A lysine at the start of an exposed strand stands out on this target, a type II toxin-antitoxin system RelE/ParE family toxin, because it offers a binder both a positive charge and a backbone to pair with. Beside the strand, helices present hydrophobic side chains ringed by charged ones.

Target: MLRELLRLPRPVVERIQQTVESLSLDPRPPGAKKLTAREGYRVRVGNYRILYLVEDKSKLVRIYRLGDRKDVYR

Starting minibinder: DEELERRAFERATEEAKRLARRILEENPDVKIPFFGLFSGGGPAHEVQVPDLEDAPPEERRRALRLGRRLFRAFLRRYEEHLEELRRAQ

Backbone model:
């Protein structure tokens, strides 16, 4: 996941990090969509999607998938 | 080329872990929102970041500053290692 991201243009990598920072401040932002076929949420970063779970008891956001919108739901 | 990218990634990750350890020694209660420092020993397929929604504003600001420091250092070191490995071929 992370190593493949480093092939992306630097502005995109920086936007992904900024999105990760925002999820730490608000794990269920207005742009997040709760998934129906799997647990958790997704947020958008340009053509990319971040899929994640929120563990309220442990105060943790678990990002389990990140990828281009065409491939991320596989 | 993917082998060189993997090796650069591993080296930069180890350096980022050492920097994070130093940061935590200086800031023992801080939780750092950085996507490059996760998976302790099993198959790595998740990134875990802290949920700081309920943290005091100053704690959130410090965590963000430290996370950005790690992020920038990680990217810089990754690019430097990759260049070094390519020159050594």
């Amino acid at each position: 996941m992370l190593r493949e991201l480093l092939r992306l243009p630097r502005p995109v990598v920086e936007r992904i990090q900024q999105t990760v920072e925002s999820l730490s401040l608000d794990p269920r932002p207005p742009g997040a969509k709760k998934l129906t076929a799997r647990e958790g949420y997704r947020v958008r970063v340009g053509n990319y999607r971040i899929l994640y779970l929120v563990e309220d008891k442990s105060k943790l956001v678990r990002i389990y998938r990140l990828g281009d919108r065409k491939d991320v739901y596989r | 080329d993917e082998e060189l990218e993997r090796r650069a990634f591993e080296r930069a990750t180890e350096e980022a872990k050492r920097l994070a350890r130093r940061i935590l020694e200086e800031n023992p209660d801080v939780k750092i929102p950085f996507f490059g420092l996760f998976s302790g020993g099993g198959p790595a397929h998740e990134v875990q970041v802290p949920d700081l929604e309920d943290a005091p504003p100053e704690e959130r600001r410090r965590a963000l500053r430290l996370g950005r420091r790690l992020f920038r250092a990680f990217l810089r070191r990754y690019e430097e290692h990759l260049e070094e490995l390519r020159r050594a071929q």

The 89-residue binder lays a short strand along the target's strand and rests two helices against the helical surface. Nothing here is measured in a lab: the structures are predicted, and each effect is judged by how a model rates the interface. Each candidate makes several swaps in the parent, the best binder so far.

Q: Binder Glu46 and Asp51 form salt bridges with target Arg62 and Lys59, and binder Leu52 rests on target Ser24. What do E46F, D51A and L52E do?

A: Predicted binding is far weaker. No reliable pose emerges, so new contacts cannot be read, though removing two salt bridges is a plausible cause.

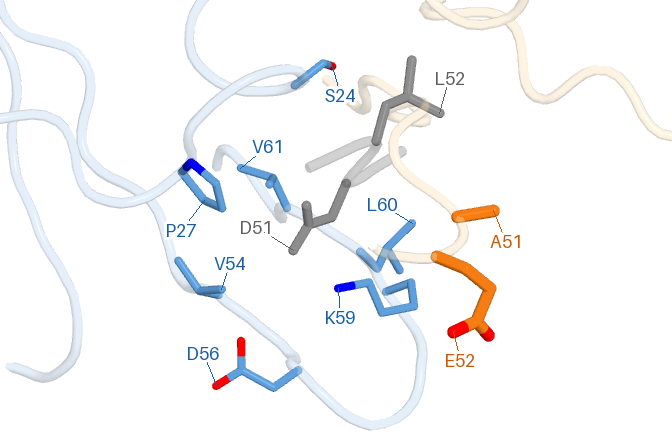
D51A and L52E are overlaid on the parent's pose near target Ser24 and Lys59, with old side chains gray, new ones orange and target residues blue. The close-ups each come from a single predicted structure, whose polar contacts are dashed; a bond that most other predictions lack is treated as absent in the text.

Q: What about V49A, D51N and L75G, where the old side chains meet target Val20, Lys59, and Arg10 with Val13, respectively?

A: The candidate scores below the parent. Backbone hydrogen bonds survive at binder positions 49 and 51, but the salt bridge goes, as does the packing at 49 and 75. Backbone pairing probably needs side-chain support.

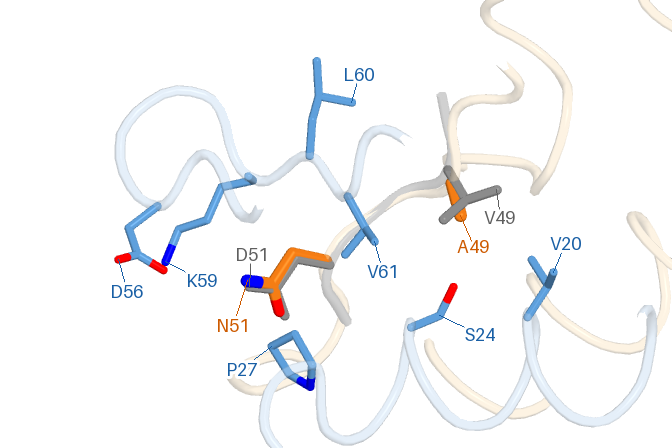
D51N and V49A appear with target Lys59, Val20 and Val61.

Q: Binder Leu37 and His45 make little or no contact, while Asp51 and Glu79 pair with target Lys59 and Arg10. How do L37N, H45D, D51T and E79D fare?

A: Predicted binding is improved, and all four swaps carry forward. Binder Thr51 trades the salt bridge for an extra hydrogen bond to the backbone of target Lys59, and removes a negative charge near target Asp56. That may explain the gain, since binder Asp79 keeps its bridge and the other two stay peripheral, but no swap is isolated.

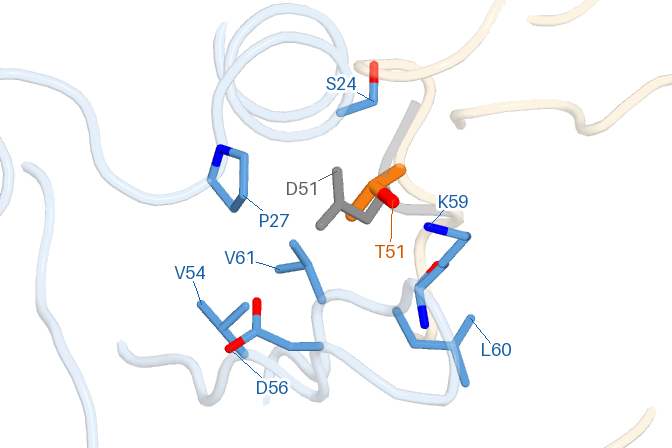
D51T sits beside target Asp56 and Lys59.

Q: Binder Phe9 lies on target Leu2, Arg3 and Leu6, binder Val49 on target Val20, and binder Phe71 on target Leu5, Val13 and Gln17. What follows from F9Y, V49Y and F71Y?

A: The candidate is predicted to bind more weakly. Binder Tyr9 keeps its partners and Tyr49 adds some, while Tyr71 leaves target Leu5 and Val13 and hydrogen-bonds to Glu14. Its hydroxyl may draw the ring off the hydrophobic patch.

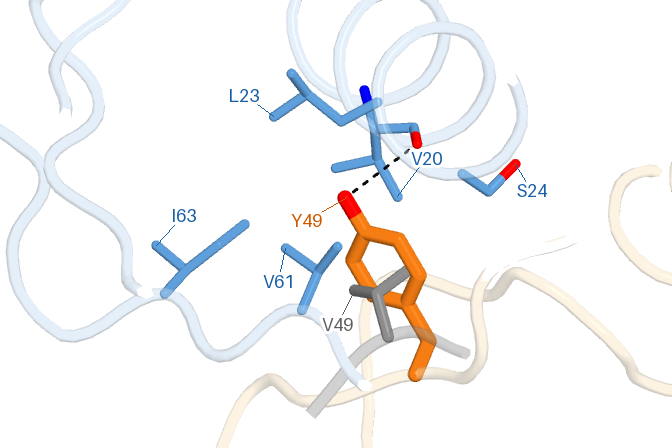
V49Y is shown among target Val20, Ser24 and Val61.

Q: Consider E5Q, Q48L, R60N and D79W. The old residues, in order, graze target Arg7, touch Leu60, touch Leu25 and bridge to Arg10. What happens?

A: Predicted binding is greatly reduced. Binder Leu48 shifts to target Arg62, and binder Trp79 lies against target Leu6 and Arg10. That packing may be a poor substitute for a charge pair.

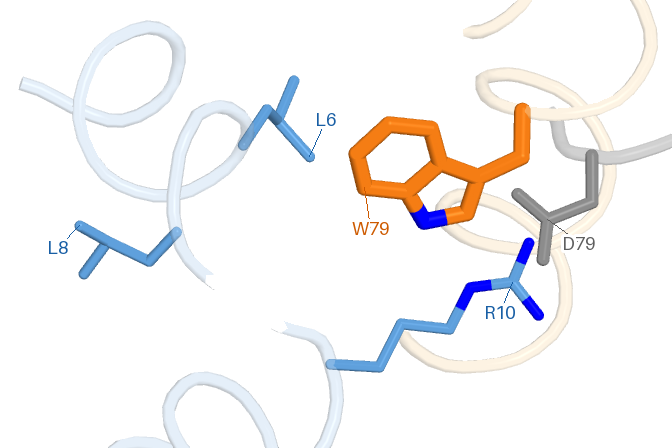
D79W appears with target Leu6 and Arg10.

Q: Binder Gly36 skims target Leu2, binder Thr51 hydrogen-bonds to target Lys59, and binder Phe71 covers the hydrophobic patch. How do G36P, T51P and F71Q compare?

A: They score far below the parent. Binder Pro36 reaches target Leu2, but Pro51, lacking an amide hydrogen and a hydroxyl, loses the hydrogen bonds. Binder Gln71 gives up target Leu5 and the packing on Val13. Either loss could be costly.

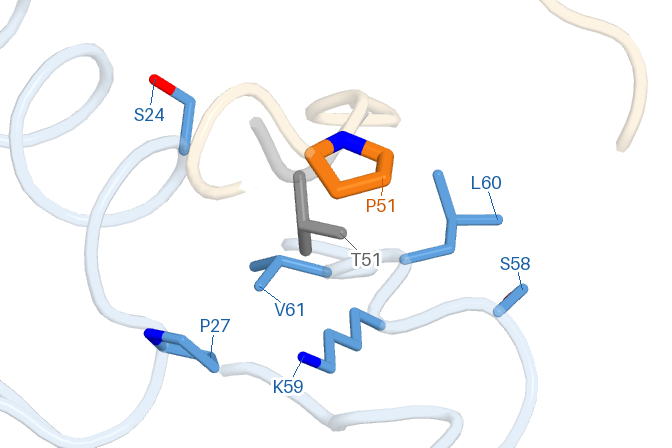
T51P is drawn beside target Lys59 and Leu60.

Q: In F9W, P33S, P50A and L64R, the old residues respectively cover target Leu2, Arg3 and Leu6, meet Gln17 and Ser24, graze Lys59, and touch Glu21 and Leu25. What is the effect?

A: Predicted binding is weaker. Binder Trp9 keeps the same partners and Arg64 gains a salt bridge to target Glu21, but binder Ser33 loses its backbone bond to target Gln17. Removing two prolines may also loosen the chain.

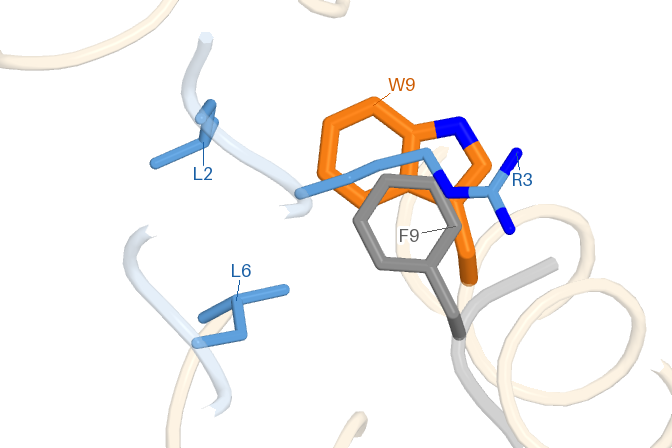
F9W faces target Leu2, Arg3 and Leu6.

Q: Binder Arg6, Phe38, Glu46 and Leu52 contact target Arg3, Leu2, Arg62 and Ser24, respectively. What comes of R6L, F38S, E46D and L52M?

A: Predicted binding is essentially unchanged, and the parent stays. Binder Asp46 preserves the salt bridge and Met52 the backbone bond, while Ser38 loses contact. The ring at 38 seems dispensable here.

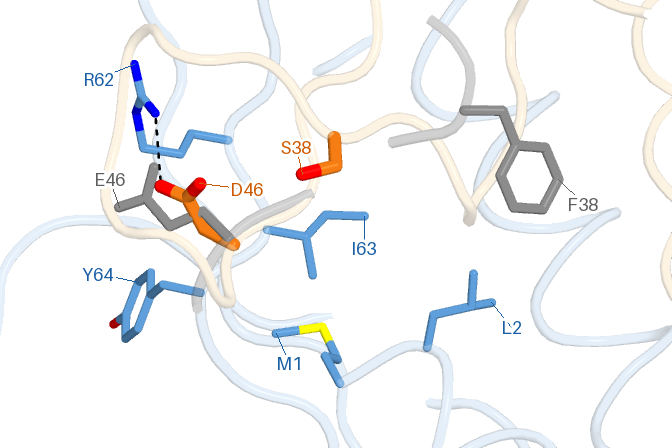
E46D and F38S are shown with target Arg62, Tyr64 and Leu2.

Q: And E46L, E53D and L75Y, where the parent bridges to target Arg62 and leans on Pro27 and Val13?

A: Together they are predicted to be harmful. Binder Leu46 and Asp53 hardly reach the target, although Tyr75 spreads over target Leu6, Arg10 and Val13. Leaving target Arg62 without a polar partner is one likely cost.

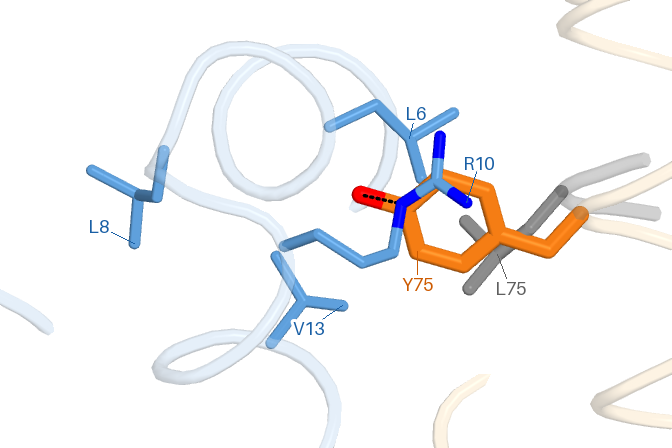
L75Y lies near target Leu6, Arg10 and Val13.

Q: Binder loop residue Phe35 nestles among target Leu2, Leu5, Val20 and their neighbours. What if F35I joins F71P at the hydrophobic patch and D79E opposite target Arg10?

A: This candidate is predicted to bind much more weakly. Binder Ile35 loses contact, Pro71 retains only target Gln17, and binder Glu79 keeps the bridge. Lost aromatic packing and a proline within a helix are both plausible causes.

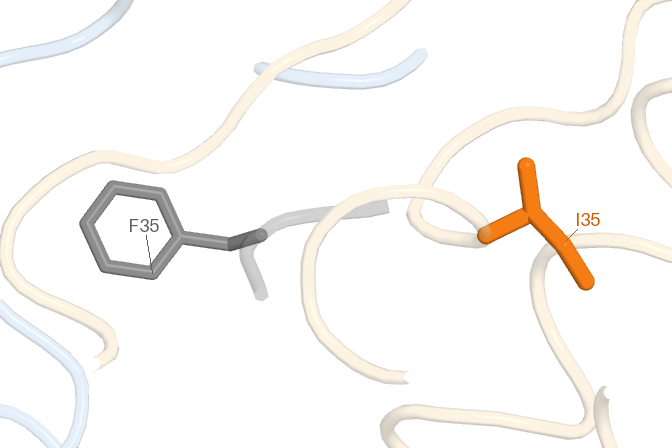
F35I is shown with the parent overlaid on the new pose and no target residue near enough to draw.

Q: Suppose F35I comes instead with R6H, F34Y and L75I, whose old residues touch target Arg3, brush Gln17 and Val20, and touch Val13. What then?

A: It scores about level with the parent, which is retained. Binder His6 hydrogen-bonds to target Arg3, and binder Ile75 moves to target Arg10. Binder Ile35 again has no lasting contact, suggesting that F71P was the larger problem in the previous candidate.

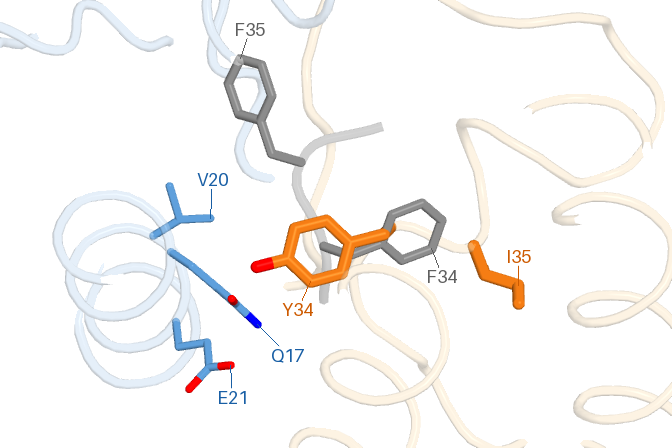
F35I and F34Y appear with target Gln17, Val20 and Glu21, the parent overlaid on the new pose.

Q: Binder Pro33 meets target Gln17 and Ser24, binder Gln48 touches target Leu60, and binder Asp45 and Gly67 are marginal. How do P33S, D45W, Q48V and G67S do?

A: Predicted binding is reduced. Neither serine holds a contact, binder Trp45 stays marginal, and Val48 adds target Arg62. Both candidates with P33S fall back, perhaps through altered loop shape, but the contacts do not settle the cause.

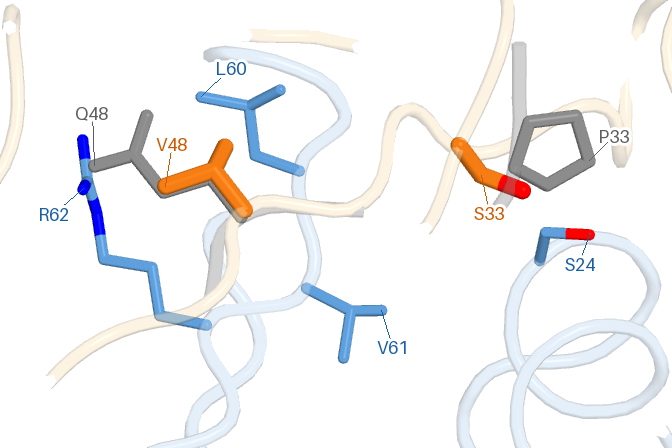
Q48V and P33S are drawn with target Leu60, Arg62 and Ser24.

Q: Take E46R, T51Y, R72N and F74Y. The old residues, in order, bridge to target Arg62, bond to Lys59, skim Glu14, and cover Leu2 and Leu6. Which way does it go?

A: The candidate scores below the parent. Binder Tyr74 keeps its partners, and Tyr51 redirects its side-chain hydrogen bond to target Asp56. Binder Arg46 loses the bridge and probably repels target Arg62.

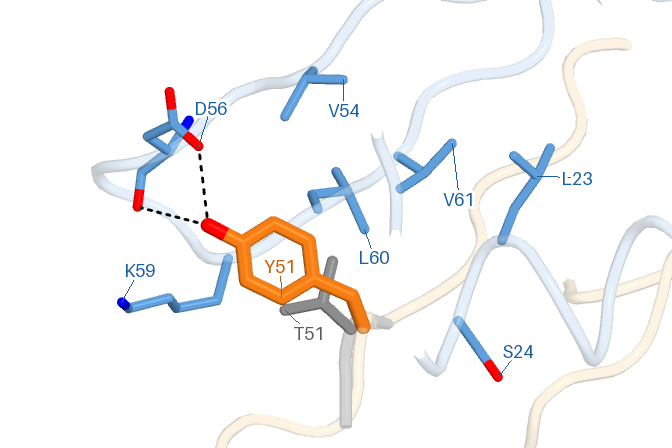
T51Y sits near target Val54, Asp56 and Lys59.

Q: Binder Glu46, Val47 and Thr51 hold the target strand at Arg62, Ile63 and Lys59. What do E46W, V47R and T51P bring?

A: Predicted binding is much weaker, and the binder cannot be placed with confidence. The swaps may disrupt both ends of the strand pairing at once.

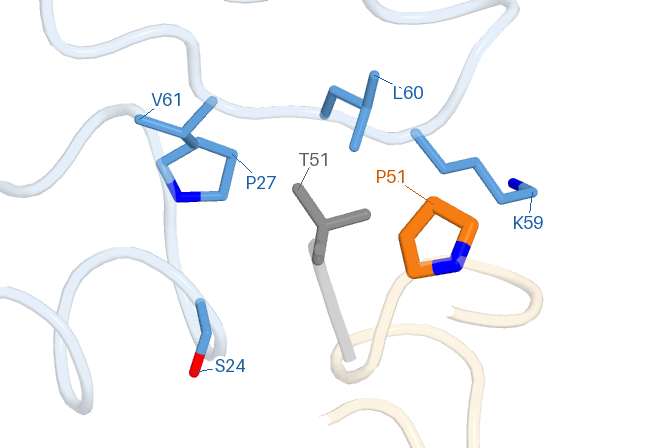
T51P is overlaid on the parent's pose beside target Lys59 and Leu60.

Q: What about E46Y, Q48T and L75V, replacing residues that contact target Arg62, Leu60 and Val13?

A: The set is predicted to be harmless but no gain, so the parent stands. Binder Thr48 keeps target Leu60, and binder Val75 shifts to target Leu6 and Arg10. Binder Tyr46 hydrogen-bonds to target Arg62 and lies against Tyr64, which may compensate for the salt bridge.

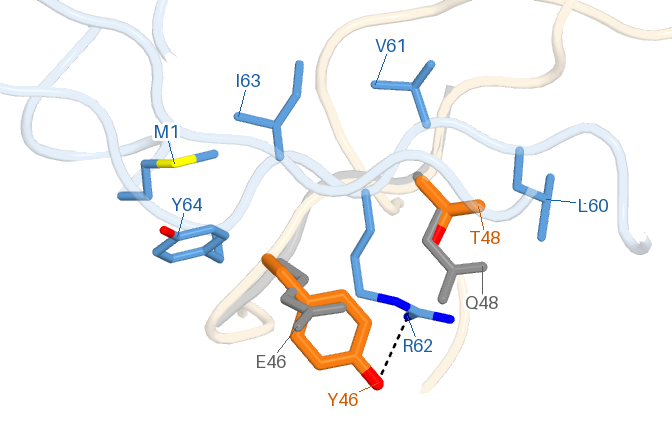
E46Y and Q48T face target Leu60, Arg62 and Tyr64.

Q: Binder Val47 pairs with target Ile63 through the backbone, while binder Glu53 and Arg60 touch target Pro27 and Leu25. How do V47I, E53G and R60Q fare?

A: The candidate is predicted to bind more tightly and becomes the parent. Binder Ile47 keeps the backbone bond and adds packing against target Met1 and Ile63. Binder Gly53 makes little contact, and Gln60 still meets target Leu25. The larger branched side chain plausibly fills space, though credit belongs to the set.

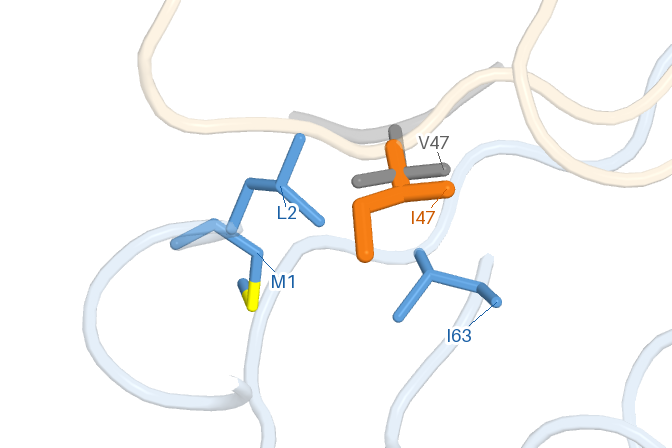
V47I is shown with target Met1, Leu2 and Ile63.

Q: Binder Ile23 and Pro56 have no lasting contact, and Ala44 only brushes target Met1. What do I23L, A44E and P56S change?

A: Predicted binding is about the same, and the swaps are not kept. The new residues are just as peripheral, which likely explains it.

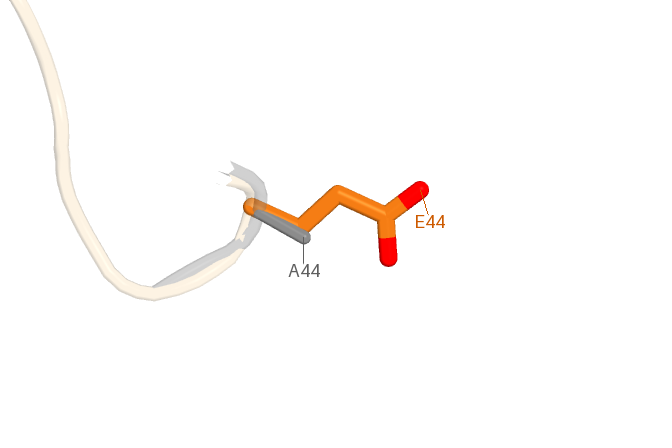
A44E is shown with no target residue close enough to draw.

The best design comes from the V47I, E53G and R60Q candidate, which also carries L37N, H45D, D51T and E79D. Its interface is confidently modelled, and its predicted binding is stronger than the starting design's.

Final sequence: DEELERRAFERATEEAKRLARRILEENPDVKIPFFGNFSGGGPADEIQVPTLGDAPPEEQRRALRLGRRLFRAFLRRYDEHLEELRRAQ

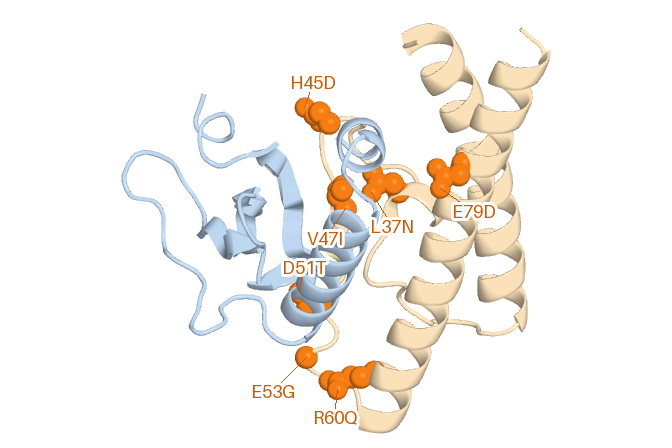
The final complex shows the target in pale blue and the binder in pale orange, with side chains changed from the start as orange spheres.

Because swaps come in groups, preferences at single positions are inferences. The predictions favor a binder whose backbone at 47, 49 and 51 pairs with target Ile63, Val61 and Lys59. The preferred side chains there are branched: isoleucine at 47, valine at 49, and an uncharged, hydrogen-bonding threonine at 51. Binder position 46 does best with a polar partner for target Arg62, whether glutamate, aspartate or tyrosine.

On the helical surface, they favor binder Phe71 over target Leu5 and Val13, an aliphatic residue at 75, and an acid at 79 facing target Arg10. Binder Phe9, Phe74 and Tyr78 surround target Leu6 in the best design, while the loop rings at 35 and 38 appear replaceable. The predictions argue against proline at 51 or 71, polar groups at 71, a positive or purely hydrophobic residue at 46, a much smaller or larger one at 49, and serine in place of binder Pro33.